The binder covers a patch of a DUF503 domain-containing protein where a helix runs beside a β-strand, together with nearby loops and part of another strand. It is a 120-residue nanobody (VHH), numbered sequentially rather than by an antibody scheme. All structures and effects described here are computed, and no binding has been measured.

Target sequence: MRMWRSYESPVFGILMLEIKVQGAKSLKDRRQVFRSLQTLLRKRWNVSVTDLGPSGSWSDLAMAVGIVGSSFDSVEDTLSDVMRFLNMKEELSEFSIVRMKREVEKYDVF

Starting design: QVQLQESGGGLVQAGGSLRLSCAASGRTDGISLMAWFRQTPGKEREFVAAINWRRGRLLYADSVKGRLTISRGNAKNTVSLQMNVLKPDDTAVYYCAARVSSYSYDAFYWGQGTQVTVSS

This is the structural model for those sequences.
């Protein structure tokens, strides 16, 4: 059987994290945790990383990591690698990931 | 796969106490954190407390510190939430959660929730 498709459908993945920063004494401490994680993640993977707030909190950090790819498997594998890395950093740092949600979706653009 | 079963919810008067329990079953050897969240209708689930399993680190939302205490339960892979000096604002469905972290797998599991109602 012959099937014609001129374009791959993009696959989007997102990892949403709720993090408690231990021993934070200022907004600067929280920001430093986020910036460190953002830098480390983007150095290792082609991902977008953003701070979701809440603003004004010293110890609560919600953040998201996003990726686009051309297959479910590659996006899923990358998000799993990101989580493994974050779990390792958690062990060595004064923060804890208290909630995690991941979603992977195929998106029809045409 | 991890299954979580909450118990201990109910109706209690303001100022009273209640103890919630959650037991994890299934493939529990990779549990790295167990936590309590709560939700009122129309609002997002809110973090309450957690135990980081490896280091025994206890974590609390600022809103509950000093009144709610998370601890390991008597049975393996069990956590409790002792709730003291309860207020009507503590009324919510309380969810147990577990994070599983293994070499090839990360997942976050939820219980079905238990209702806590605090009357004035």
């Amino acid at each position: 059987m012959r099937m014609w498709r001129s374009y791959e459908s993009p696959v989007f993945g997102i990892l949403m994290l709720e993090i408690k920063v231990q021993g934070a004494k200022s907004l600067k401490d929280r920001r430093q945790v986020f910036r460190s994680l953002q830098t480390l993640l983007r150095k290792r993977w082609n991902v977008s990383v953003t701070d979701l707030g809440p603003s004004g909190s010293w110890s609560d950090l919600a953040m998201a990591v996003g990726i686009v790819g051309s297959s479910f498997d590659s996006v899923e594998d990358t998000l799993s690698d990101v989580m493994r890395f974050l779990n390792m950093k958690e062990e060595l740092s004064e923060f804890s990931i208290v909630r995690m949600k991941r979603e992977v979706e195929k998106y029809d653009v045409f | 796969q991890v299954q979580l079963q909450e118990s201990g919810g109910g109706l209690v008067q303001a100022g009273g106490s209640l103890r919630l329990s959650c037991a994890a079953s299934g493939r529990t050897d990779g549990i790295s954190l167990m936590a309590w969240f709560r939700q009122t209708p129309g609002k997002e689930r809110e973090f309450v407390a957690a135990i980081n399993w490896r280091r025994g680190r206890l974590l609390y939302a600022d809103s509950v510190k000093g009144r709610l205490t998370i601890s390991r339960g008597n049975a393996k892979n069990t956590v409790s939430l002792q709730m003291n000096v309860l207020k009507p604002d503590d009324t919510a469905v309380y969810y147990c959660a577990a994070r599983v972290s293994s070499y090839s797998y990360d997942a976050f599991y939820w219980g079905q929730g238990t209702q806590v109602t605090v009357s004035s």

The target's helix presents S80, M83, R84, N87, E90 and E91, and the adjoining strand runs from F95 to M100. The binder meets them with CDR2, CDR3 and its framework. Both chains have an R99, and mutations always refer to the binder.

Trial 1, R99Y in CDR3, gives a large predicted loss. The binder's arginine forms a salt bridge with target E90 and a hydrogen bond to the backbone of I97, linking helix and strand. Tyrosine lacks the charge, which may be why no reliable complex emerges.

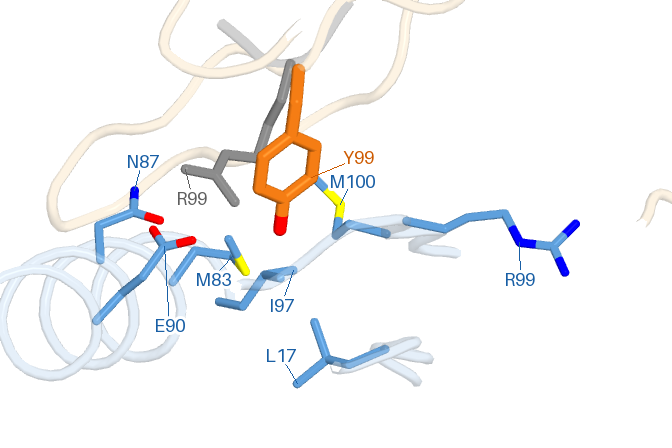
R99Y overlaid on the earlier pose near target N87, E90 and I97, with the old side chain gray, the new one orange and target residues blue. Dashes in these pictures mark polar contacts in a single prediction; the text counts only contacts that most of the models share.

Trial 2, N52S/L59N/R99W, scores far below the starting design in silico. CDR2 residues N52 and L59 only graze the target, while tryptophan removes the charge facing E90. The binding mode becomes uncertain; losing the arginine could suffice, but the mutations are not separated.

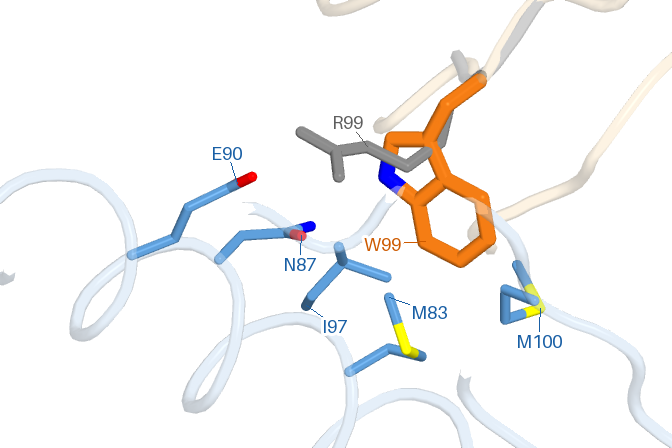
R99W overlaid on the earlier pose, with target M83, N87, E90 and I97.

In trial 3, L33F in CDR1 makes a much poorer predicted binder. The leucine only brushes target I97 and V98, so its contacts hardly explain why the variant cannot be placed reliably. There may be too little room for a ring.

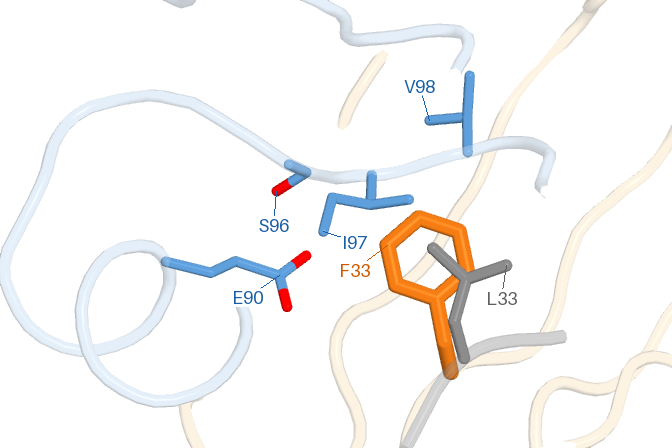
L33F beside target E90, S96, I97 and V98.

With L58W in CDR2, trial 4, predicted affinity is far lower. The leucine makes only glancing contact with target Q22, and the variant has no dependable pose. The contacts offer no explanation, though tryptophan might disturb the loop itself.

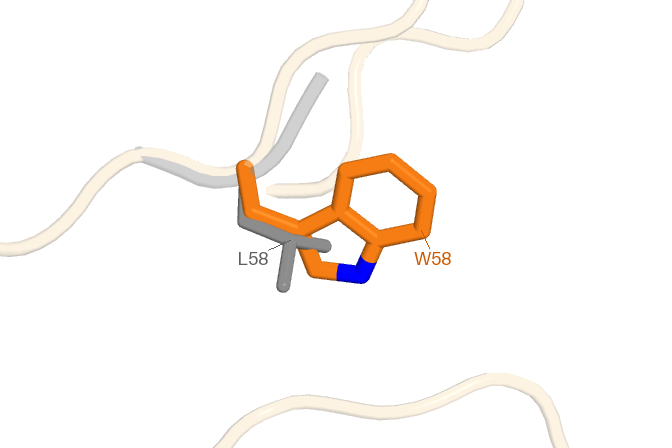
L58W overlaid on the earlier pose, with no target residue close enough to draw.

Trial 5, A50M/R57N/D106Y, underperforms badly in silico. In CDR2, A50 lies at the edge of target V98, while R57 rests on Q22, pairs with E94 and hydrogen-bonds to S96. In CDR3, D106 lies against M83 and hydrogen-bonds to N87. No clear pose remains, and lost polar contacts or added bulk could each be responsible.

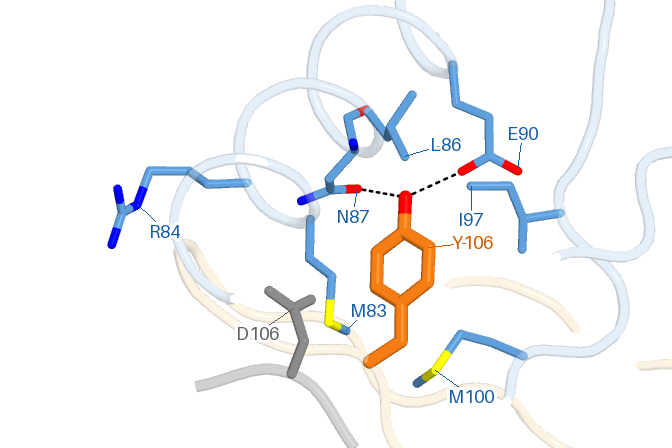
D106Y among target M83, R84, N87 and M100.

Trial 6, L33K/R99N/S104D, also brings a large predicted loss, leaving the complex poorly defined. It puts a charge beside target I97 and V98, shortens and neutralizes the partner of E90, and adds an acid where CDR3 grazes R84. Their individual effects are unknown.

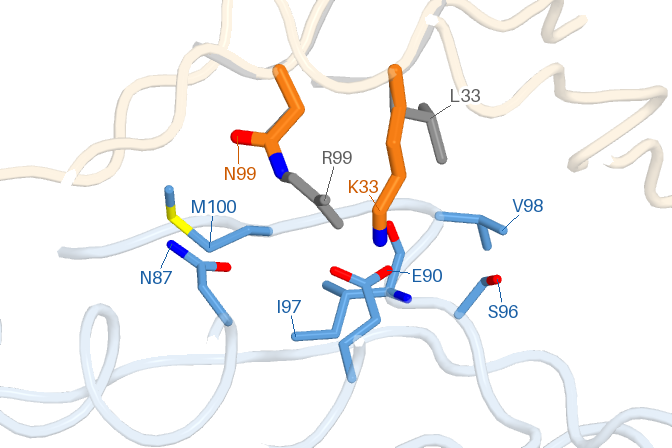
L33K and R99N overlaid on the earlier pose, with target E90, S96, I97 and V98.

Trial 7, R55K in CDR2, yields a large predicted gain. The arginine only skims target E91 and S93, whereas the lysine rests against E91 and hydrogen-bonds to the backbone of E90, E91 and S93. Its compact ammonium group probably fits the carbonyls at the helix end better than a broad guanidinium. This becomes the best design so far.

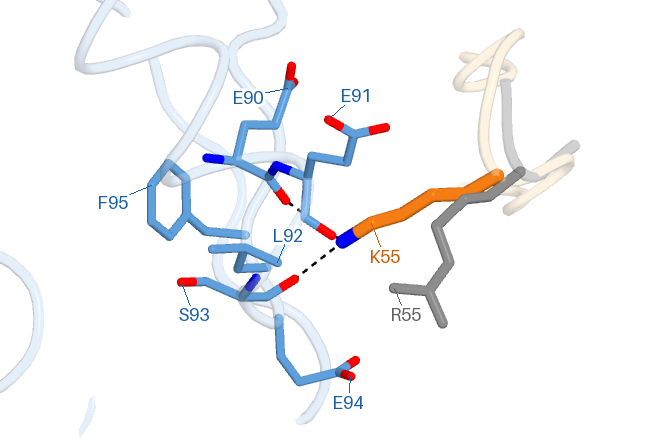
R55K beside target E90, E91, S93 and F95.

Trial 8 adds D106L, and predicted affinity is lower. The aspartate contacts target M83 and M100 and hydrogen-bonds to N87; leucine lies against N87 and M100 but cannot make that bond. Binder D62 also loses its salt bridge to K20, and Y103 its backbone hydrogen bond to R84. The new nonpolar contact apparently does not compensate, and the mutation is not kept.

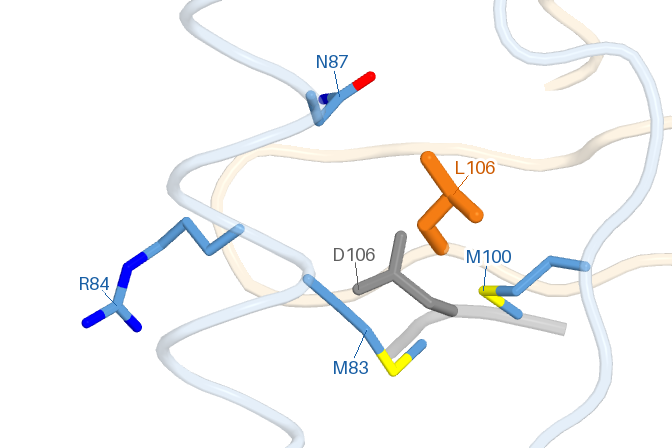
D106L with target M83, R84, N87 and M100.

L33Q, trial 9, scores far below the best design so far in silico. In that design the leucine sits against target V98, while glutamine gives no trustworthy pose. Taken with L33F, this suggests that both size and aliphatic character matter here.

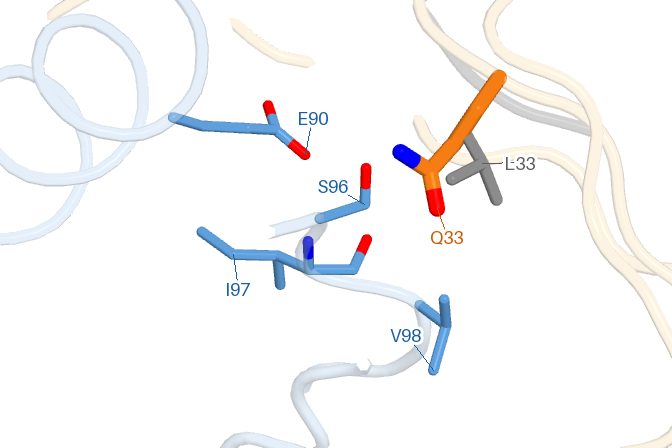
L33Q overlaid on the earlier pose near target S96, I97 and V98.

Trial 10, R99I, is a far poorer predicted binder, with no settled pose. Besides its bonds to target E90 and the I97 backbone, the arginine now leans on I97. Isoleucine could offer nonpolar contact but neither polar interaction, so packing alone seems insufficient.

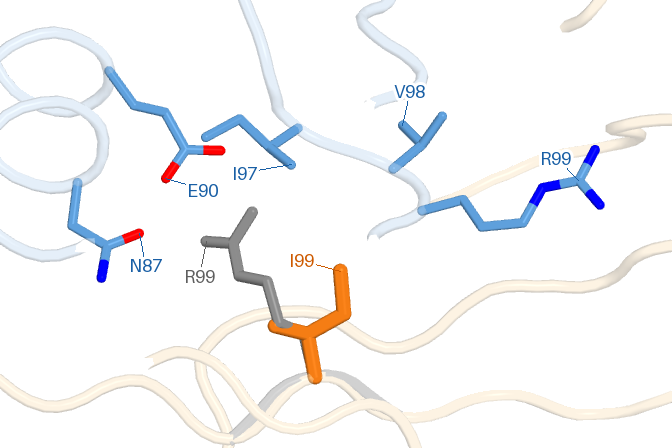
R99I overlaid on the earlier pose, with target N87, E90, I97 and V98.

Trial 11, Y103G/S104G/D106L in CDR3, outperforms the best design so far in silico. Position 103 gives up its packing and backbone hydrogen bond with target R84, G104 comes to skim the helix, and L106 now reaches I97 as well as N87 and M100. Elsewhere, binder R54 gains a hydrogen bond to N87 and K55 one to Q22, while L33 eases off V98. Since D106L alone is a predicted loss, one or both glycines must matter, perhaps by letting the loop seat the leucine. All three are carried forward.

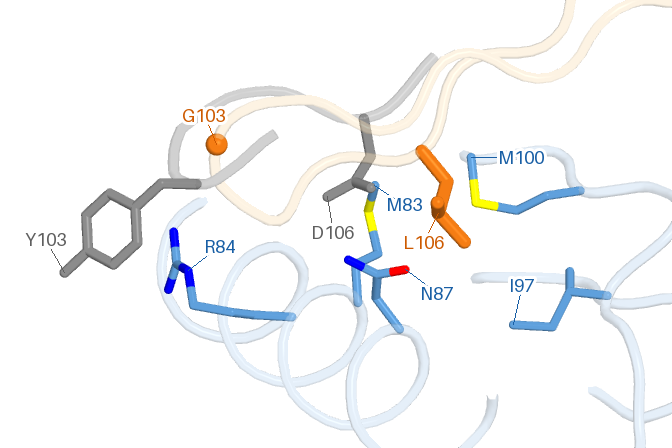
D106L and Y103G with target R84, N87, I97 and M100.

Trial 12, S101V/Y105L/A107Y in CDR3, gives a predicted gain. Y105 contacts target S80 alone, whereas leucine spreads across S80, M83 and R84. Valine at 101 grazes N87 as serine did, and Y107 has no lasting target contact. The backbones of binder G103 and G104 now hydrogen-bond to R84 and N87, respectively, and framework F37 meets V98. A closer fit along the helix is plausible, though no mutation is isolated. This is now the best design so far.

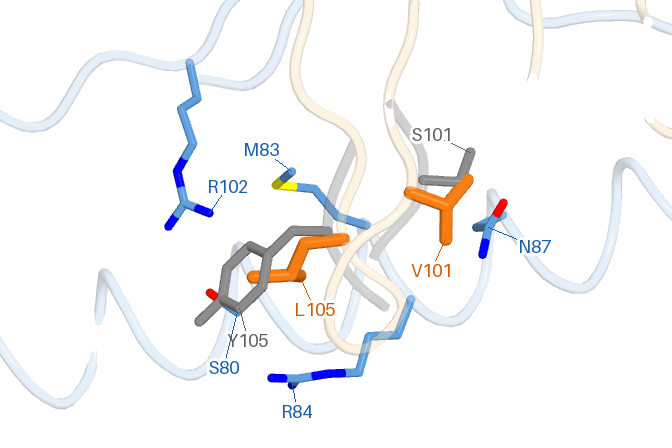
Y105L and S101V with target S80, M83, R84 and N87.

Trial 13, R54G in CDR2, leaves predicted affinity essentially unchanged. Glycine gives up salt bridges with target E90 and E91 and a hydrogen bond to N87, and binder K55 stops packing against E90. The contacts would suggest a loss; these bonds may barely repay the cost of shedding water. R54 is retained.

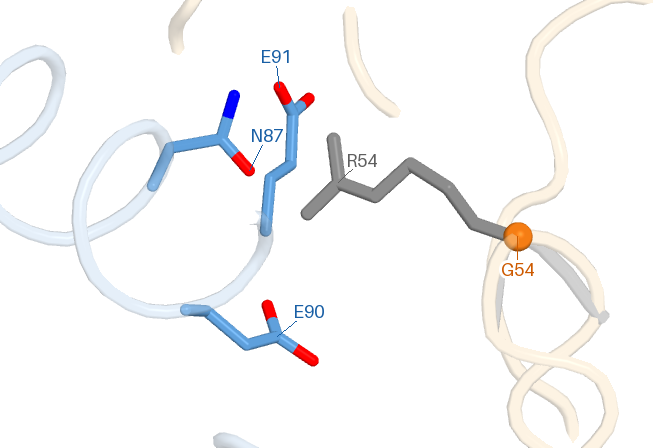
R54G beside target N87, E90 and E91.

For trial 14, L33R/N52A/V101S, the predicted loss is large and the pose uncertain. Arginine brings bulk and charge beside target S96, I97 and V98, alanine removes the hydrogen bonds N52 now makes to E90 and S96, and serine restores the original residue near N87. The result fits the other position 33 variants without singling out a cause.

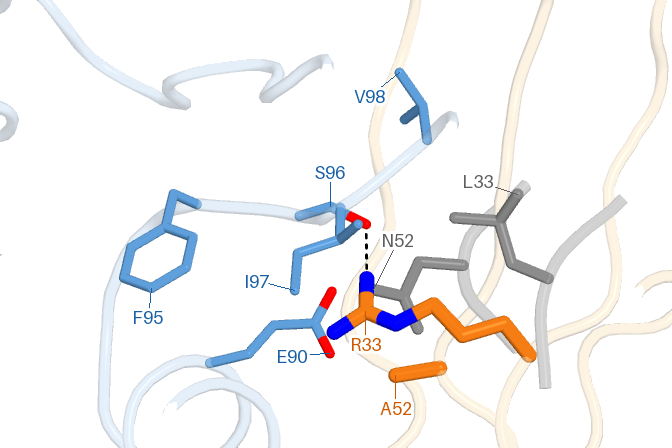
L33R and N52A with target E90, S96, I97 and V98.

Trial 15, R99V, underperforms by a wide margin in silico and gives no reliable complex. Valine can neither pair with target E90 nor bond to the I97 backbone through its side chain. Every replacement tried here lacks the positive charge and long, flexible reach that the site appears to need.

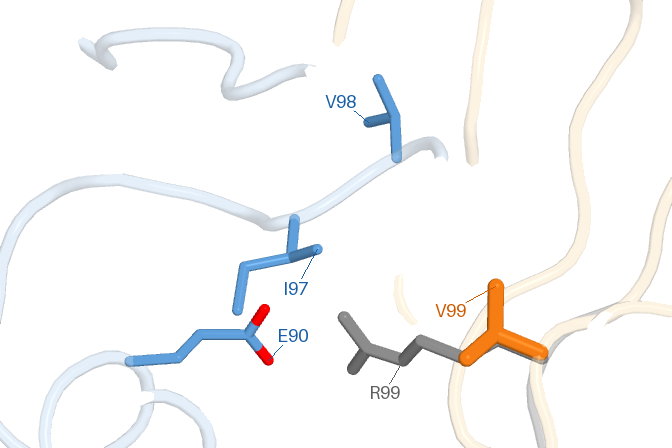
R99V overlaid on the earlier pose near target E90, I97 and V98.

With trial 16, A50Q/N52L/L105T, predicted affinity is much lower. Glutamine adds polar bulk near target V98, leucine cannot keep the N52 hydrogen bonds to E90 and S96, and threonine offers less nonpolar surface to S80, M83 and R84. Any of these could underlie the unresolved pose.

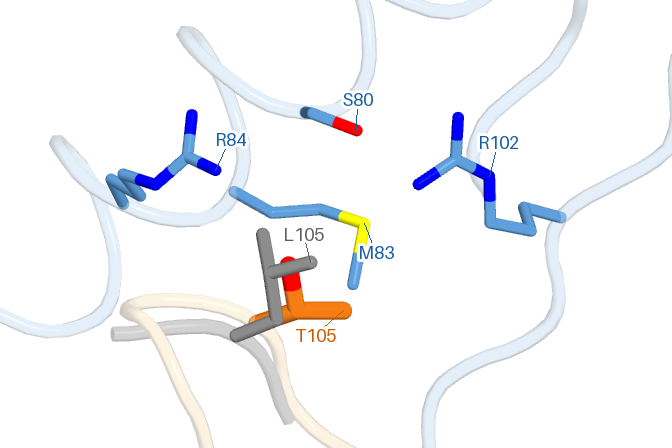
L105T overlaid on the earlier pose, with target S80, M83 and R84.

The best design overall comes from trial 12 and carries R55K/S101V/Y103G/S104G/Y105L/D106L/A107Y. It is a far better predicted binder than the starting design, and its interface is modelled with confidence.

Final design: QVQLQESGGGLVQAGGSLRLSCAASGRTDGISLMAWFRQTPGKEREFVAAINWRKGRLLYADSVKGRLTISRGNAKNTVSLQMNVLKPDDTAVYYCAARVVSGGLLYFYWGQGTQVTVSS

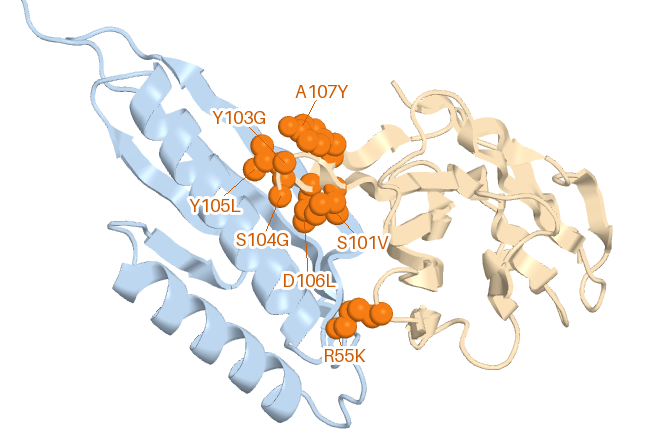
The final complex, with the target pale blue, the binder pale orange and side chains that differ from the start as orange spheres.

Against this target, the predictions favor an arginine at binder position 99, joining target E90 to the I97 backbone, and a lysine at 55 for the backbone carbonyls at the helix end. Along the helix they favor, as a set, glycines at 103 and 104 with leucines at 105 and 106, covering target S80, M83, R84, N87, I97 and M100. The binder's aromatic F37, F47, F108 and W110 cover the strand from I97 to M100, while N52 and R57 supply polar partners for E90, S96 and E94, though none was varied alone. The salt bridges of binder R54 appear dispensable. The predictions argue against uncharged residues at binder position 99, aromatic or polar replacements for L33, tryptophan at 58, and D106L without the accompanying loop changes.